The starting design is an antibody Fv modelled against the KEOPS complex Pcc1-like subunit from Acidianus.

Target sequence: MKANIKIVADSYYAKEIVESMKIDNVDIPKGMDIKMSYTKNQIIVELSIEVTSSKSILTLRNTADEILEQITLLNNLLQKKDR

Starting design: VH: EVKLEESGGGLVQPGGSMKLSCAASGFSVRVFKMDWVRQSPEKGLEWVAEIGKFSQNPAIHYAESVKGRFTVSRDDSKSSVYLQMNSLRAEDTGIYYCSGILRMYWGQGTLVTVSA VL: QVVLTQSPGIMSASPGEKVTITCSASSSSGGYYWFQQKPGTSPKLWIYSTSNLMSGVPARFRGSGSGTSYSLTISRMEAEDAATYYCQQRSKGTRTFGGGTKLEIK

All structures and binding outcomes here are computed predictions, not measurements. H: and L: mark the binder's heavy and light chains, unprefixed residues are the target's, and numbering is sequential along each chain.

The Fv sits across two helical stretches of the target. On one, H:F27 and H:F32 of CDR-H1, H:I101, H:M104 and H:Y105 of CDR-H3, and framework H:V2 cover the hydrophobic patch of L73, L74 and L77, while H:R30 pairs with E69. On the other, H:L102 rests against S20, M21 and D24, H:R103 forms a salt bridge with D24, and the light chain meets E16, E19, S20 and I23. In the adjoining target loop, D27 pairs with H:K33 but also lies near the like charge of H:E50.

## Mutant 1: L:Y48V

The L:Y48V variant is predicted to bind the target better. The framework tyrosine lies against E16, E19 and S20, whereas valine only grazes the last two, and L:N52 gains contact with E19. A smaller side chain may let CDR-L2 settle against this helix. This mutant becomes the baseline.

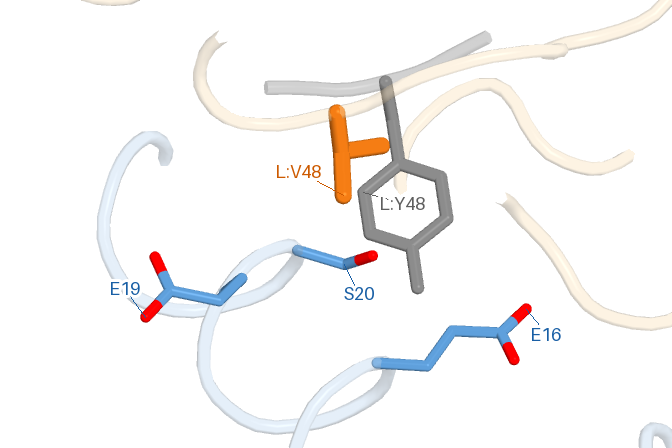
L:Y48V beside E16, E19 and S20, with the old side chain gray, the new one orange and target residues blue. In every panel, a dashed line is a polar contact in that particular model; the discussion ignores those that don't recur across predictions.

## Mutant 2: H:R103N and L:V48Y

Mutations: H:R103N, L:V48Y | predicted binding: weakened relative to the baseline. Asparagine gives up the D24 salt bridge, and the restored tyrosine meets E16 and L78 in a shifted pose. Contacts from H:L102 to M21 and L:Y33 to I23 also go. Both mutations may contribute, and neither is kept.

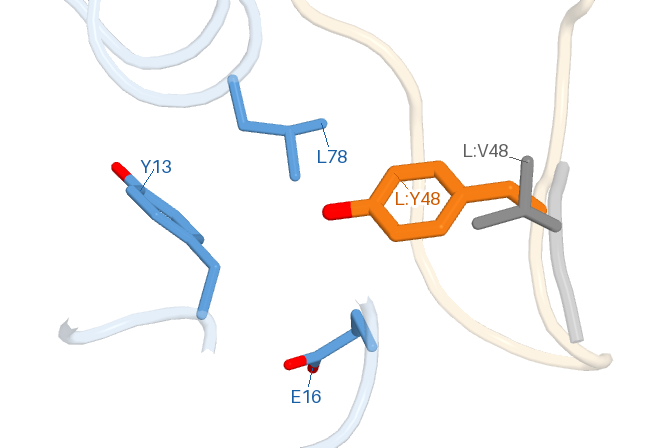
L:V48Y with Y13, E16 and L78, the old binder laid onto the new pose.

## Mutant 3: H:S28R and H:L102V

Against the target, the variant with H:S28R and H:L102V is predicted to perform better than the baseline. In CDR-H1, serine hardly reaches E69, while the longer, positive arginine forms a salt bridge with it. In CDR-H3, valine keeps S20, M21 and D24 but lets go of L74. The new charge pair is a plausible cause, though the two effects cannot be separated. Both mutations enter the baseline.

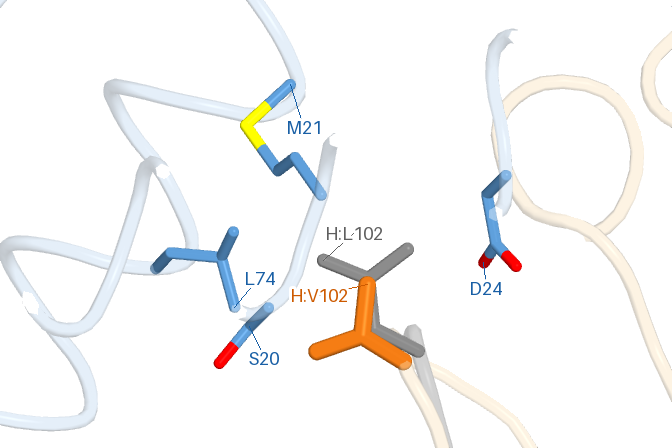
H:L102V with S20, M21, D24 and L74.

## Mutant 4: L:Y33D

Predicted binding with L:Y33D worsens. The CDR-L1 tyrosine covers I23, but aspartate finds no stable partner, and the salt bridge from H:R103 to D24 is lost. A short, negative side chain probably suits neither the hydrophobic I23 nor its acidic neighbours. Tyrosine stays.

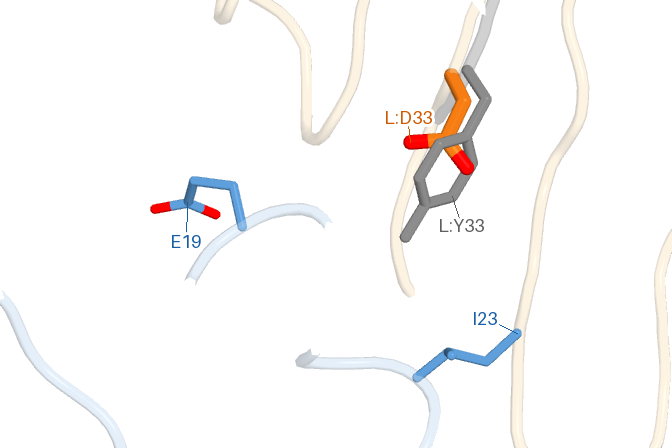
L:Y33D with E19 and I23.

## Mutant 5: L:M54A

The L:M54A variant is expected to bind the target about as well as the baseline. Shortening this CDR-L2 side chain removes its contact with E16, and L:S49 loses its hydrogen bond to the E19 backbone. Neither contact seems essential. The baseline keeps methionine.

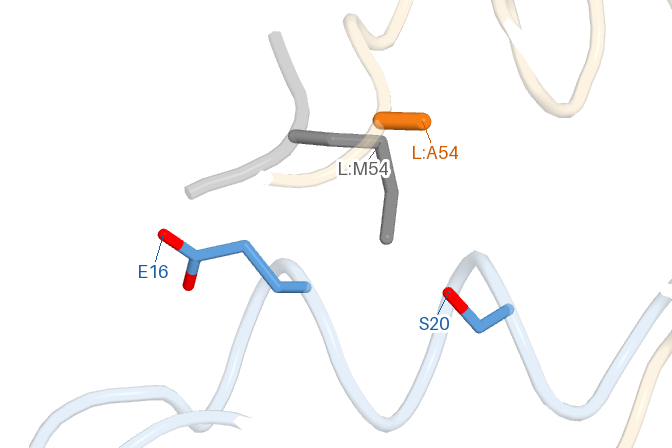
L:M54A with E16 and S20.

## Mutant 6: H:R103Y

Mutation: H:R103Y | predicted binding: weakened relative to the baseline. Tyrosine cannot replace the salt bridge to D24 and makes no lasting contact, while neighbouring H:V102 loses M21. This points to a need for positive charge here, consistent with mutant 2. Arginine is retained.

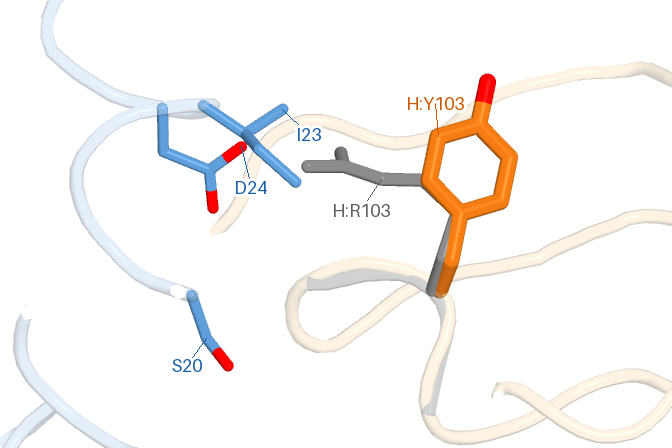
H:R103Y with S20, I23 and D24.

## Mutant 7: H:K53G and L:S49Y

The variant with H:K53G and L:S49Y is predicted to perform worse than the baseline. Glycine in CDR-H2 forfeits lysine's hydrogen bond to N25 and salt bridge to E66. Tyrosine in CDR-L2 trades serine's hydrogen bonds to E19 for packing against E19 and I23. H:F54 picks up N25, P29 and I34, apparently without compensating. Either mutation could be responsible, and both are dropped.

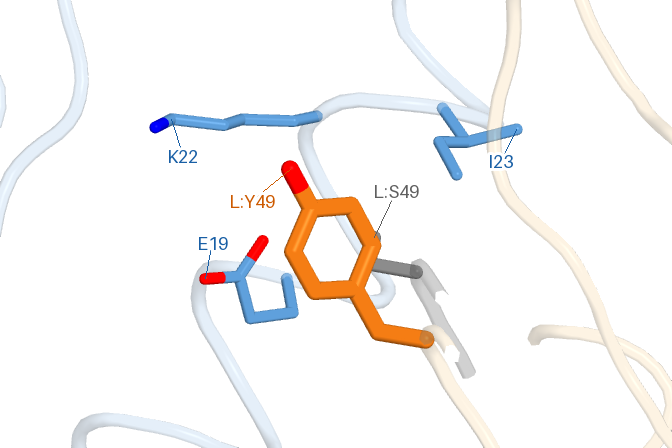
L:S49Y with E19, K22 and I23.

## Mutant 8: L:N52K

Modelled binding with L:N52K worsens. The CDR-L2 asparagine hydrogen-bonds to K15 and touches E19. Lysine instead lies against K15 and E16 without forming a salt bridge. Replacing a hydrogen bond with a like charge beside K15 may explain the cost, and asparagine stays.

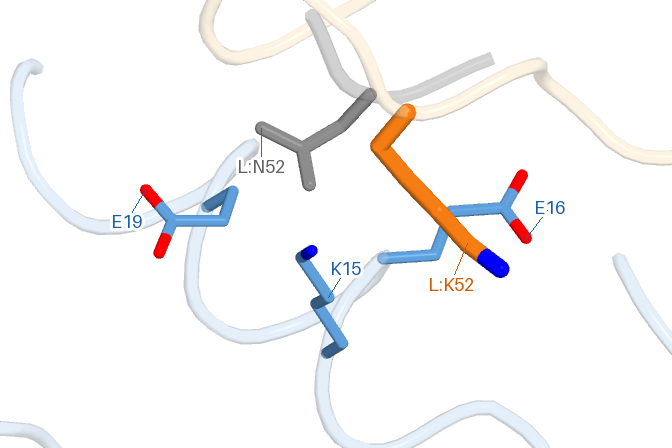
L:N52K with K15, E16 and E19.

## Mutant 9: H:R28S and H:E50Y

The variant with H:R28S and H:E50Y is predicted to bind the target far worse. At framework position H:50, tyrosine replaces the like-charge pairing with D27 by a hydrogen bond, which looks favourable. Serine surrenders the E69 salt bridge, though H:R30 takes it over. Lost packing from H:I101 to L73 and H:V102 to M21 may matter, but the contacts do not clearly explain so large a drop. Neither mutation is kept.

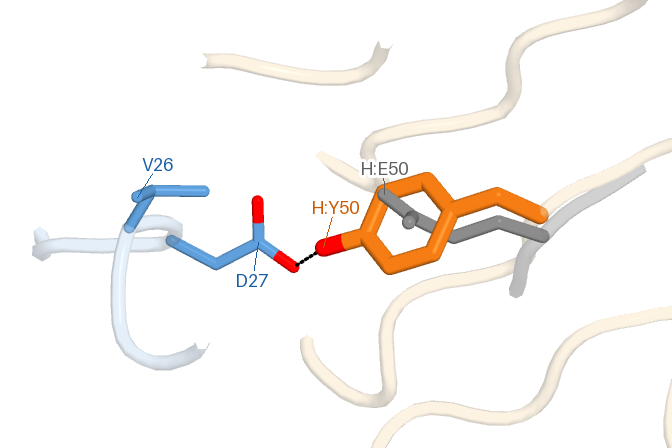
H:E50Y with V26 and D27.

## Mutant 10: H:F54L

Mutation: H:F54L | predicted binding: essentially unchanged relative to the baseline. Both side chains merely brush E66, so the ring at this CDR-H2 position seems to add little. The baseline keeps phenylalanine.

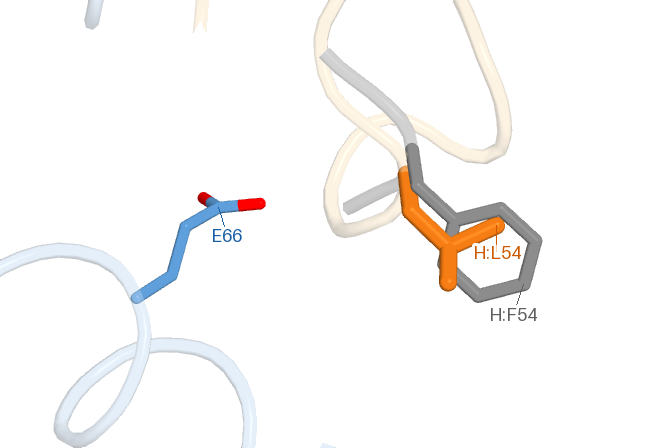
H:F54L with E66.

## Mutant 11: L:N52H

Against the target, the L:N52H variant is expected to perform worse than the baseline. Histidine touches K15 and E19 but lacks the hydrogen bond to K15, and several heavy-chain contacts rearrange. As with lysine, a larger residue seems a poor substitute for the compact amide, which stays.

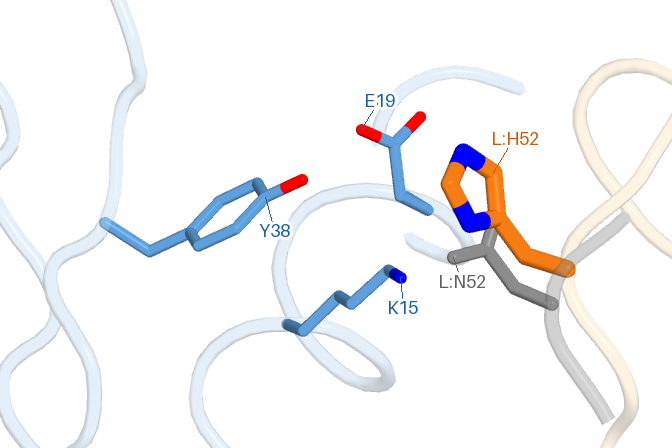
L:N52H with K15, E19 and Y38.

## Mutant 12: H:R28M and H:I101F

Predicted binding with H:R28M and H:I101F worsens sharply. Methionine still reaches E69 but cannot pair with its charge. Phenylalanine covers L73 and L74 where isoleucine covers L73 and L77, and H:V2 also loses L77. The missing salt bridge and disturbed hydrophobic fit may share the blame. Both mutations are discarded.

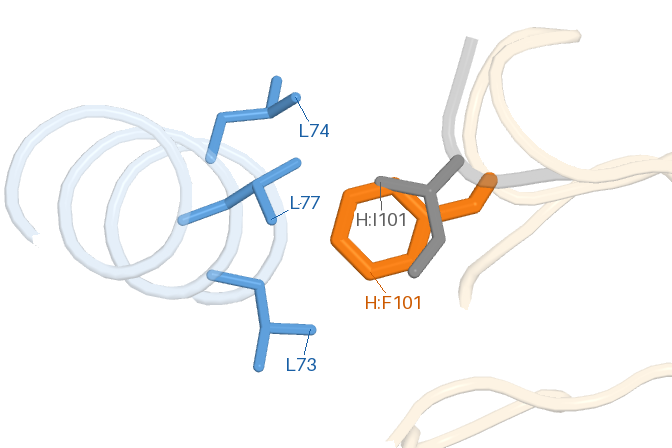
H:I101F with L73, L74 and L77.

## Mutant 13: H:F32P

The H:F32P variant is predicted to bind the target far worse. Proline loses the ring's contacts with Q70 and L73, and the backbone hydrogen bond from H:V31 to Q70 disappears. It may distort CDR-H1 as well as uncover the leucine. Phenylalanine stays.

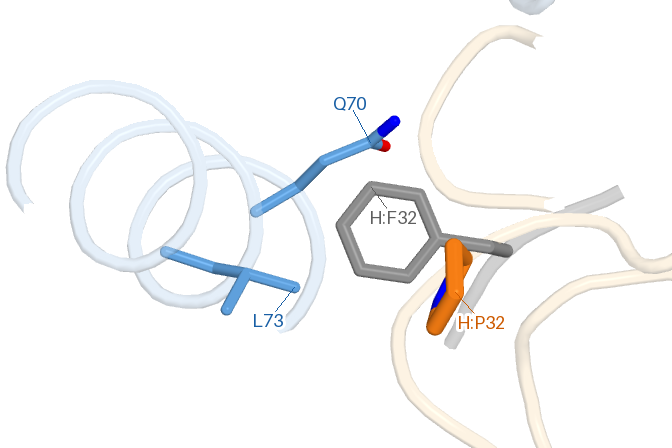
H:F32P with Q70 and L73.

## Mutant 14: H:F32L

Mutation: H:F32L | predicted binding: greatly weakened relative to the baseline. Leucine keeps Q70 but no longer reaches L73. Since even this mild substitution is costly, the ring's size and shape appear to matter beyond hydrophobicity alone. The baseline stands.

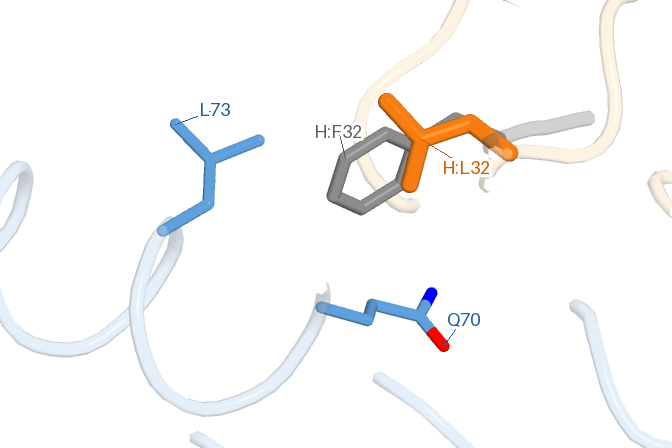
H:F32L with Q70 and L73.

## Mutant 15: H:V102P

Against the target, the H:V102P variant is predicted to perform worse than the baseline. Proline keeps S20 and gains L74 but leaves M21 and D24, while H:I101 loses L77. Its constrained backbone may reshape CDR-H3. Valine is retained.

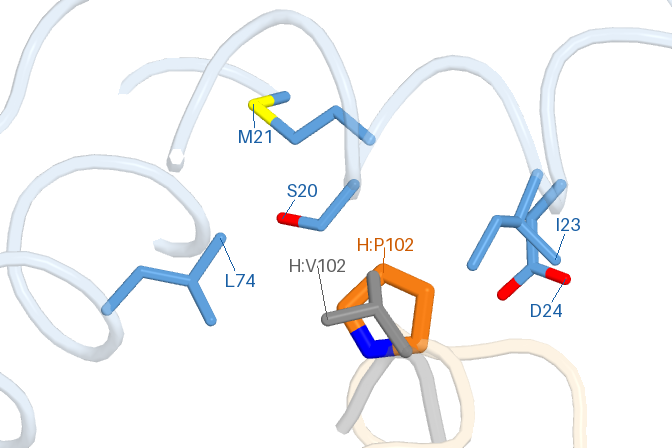
H:V102P with S20, M21, I23, D24 and L74.

## Mutant 16: H:S55Y and H:I101R

Computed binding with H:S55Y and H:I101R worsens greatly. In the baseline, H:S55 of CDR-H2 skims E66 and H:I101 lies against L73 and L77. The mutant cannot be placed reliably on the target, so its contacts are unknown. A charge among the leucines is a plausible problem, but the bulky tyrosine may also contribute. Neither is kept.

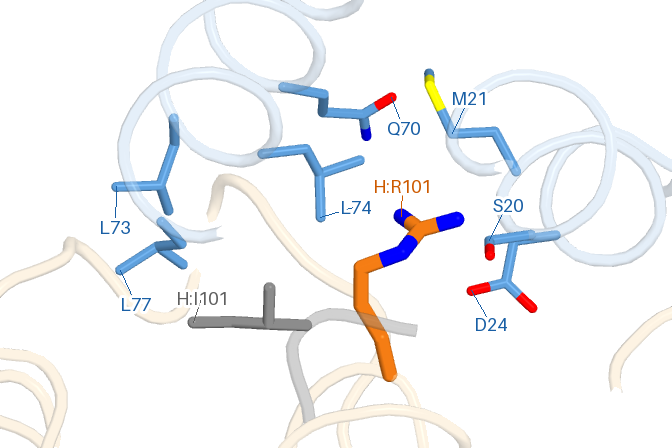
H:I101R with target residues including L73, L74 and L77, the variant laid onto the earlier design's pose.

## Mutant 17: H:R103H and L:N52K

The variant with H:R103H and L:N52K is expected to bind the target far worse. Histidine, shorter and mostly neutral, loses the D24 salt bridge. Lysine touches E19 but makes no hydrogen bond to K15. The drop exceeds that of L:N52K alone, suggesting that the two losses accumulate. The baseline stands.

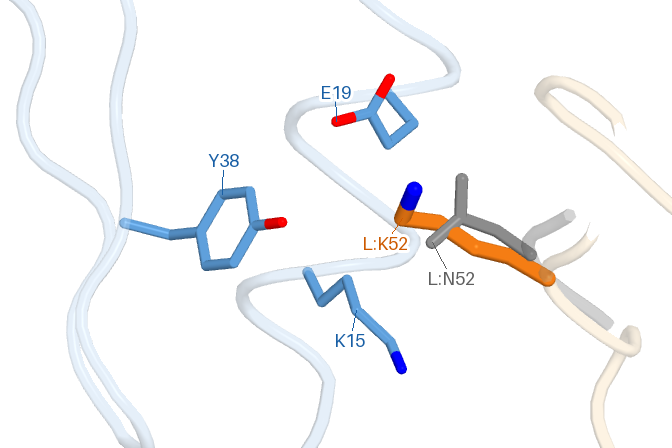
L:N52K with K15, E19 and Y38.

## Mutant 18: H:K53M

Mutation: H:K53M | predicted binding: improved relative to the baseline. Methionine still lies against E66 but gives up lysine's salt bridge there and its hydrogen bond to N25, so the contacts alone do not explain the gain. It may preserve useful packing, which glycine lacks in mutant 7, while avoiding the cost of stripping water from a charge. The mutation is kept.

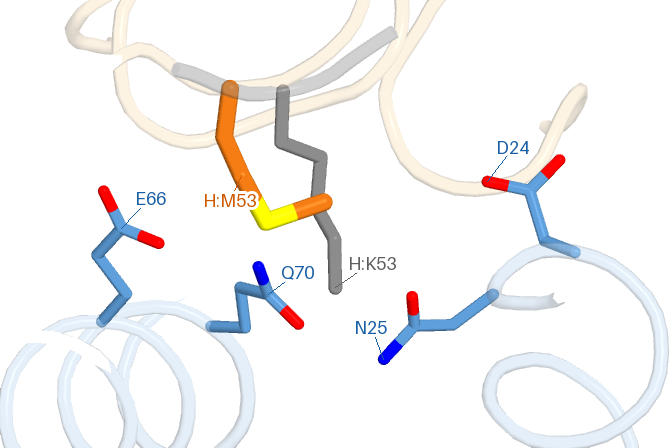
H:K53M with D24, N25, E66 and Q70.

## Final design

Mutant 18 is the best design overall, carrying L:Y48V, H:S28R, H:L102V and H:K53M. It is predicted to bind far better than the start, with a confidently modelled interface.

Final sequence: VH: EVKLEESGGGLVQPGGSMKLSCAASGFRVRVFKMDWVRQSPEKGLEWVAEIGMFSQNPAIHYAESVKGRFTVSRDDSKSSVYLQMNSLRAEDTGIYYCSGIVRMYWGQGTLVTVSA VL: QVVLTQSPGIMSASPGEKVTITCSASSSSGGYYWFQQKPGTSPKLWIVSTSNLMSGVPARFRGSGSGTSYSLTISRMEAEDAATYYCQQRSKGTRTFGGGTKLEIK

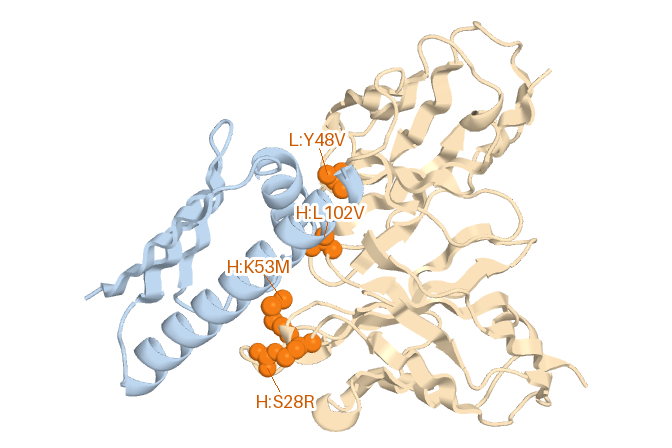
The final complex, with the target pale blue, the binder pale orange and side chains that differ from the start as orange spheres.

The predictions favour a closely fitted hydrophobic cover over L73, L74 and L77. Phenylalanine at H:32 has the clearest support, while the case for isoleucine at H:101 rests on double mutants. Valine at H:102 spans the two helices in the final model, touching S20, M21, D24 and L74. Around this core, they favour arginine at H:103 for D24 and probably at H:28 for E69. Not every acid needs a countercharge, since methionine is preferred to lysine at H:53 beside E66.

On the light chain, the predictions favour valine over tyrosine at L:48, tyrosine at L:33 against I23, and a small polar residue at L:52 and perhaps L:49 near E19. H:54 and L:54 tolerate the substitutions tried. The changes to avoid are proline at H:32 or H:102, loss of the ring at H:32 or the charge at H:103, an acid at L:33, larger residues at L:52, and possibly extra bulk or charge at H:101.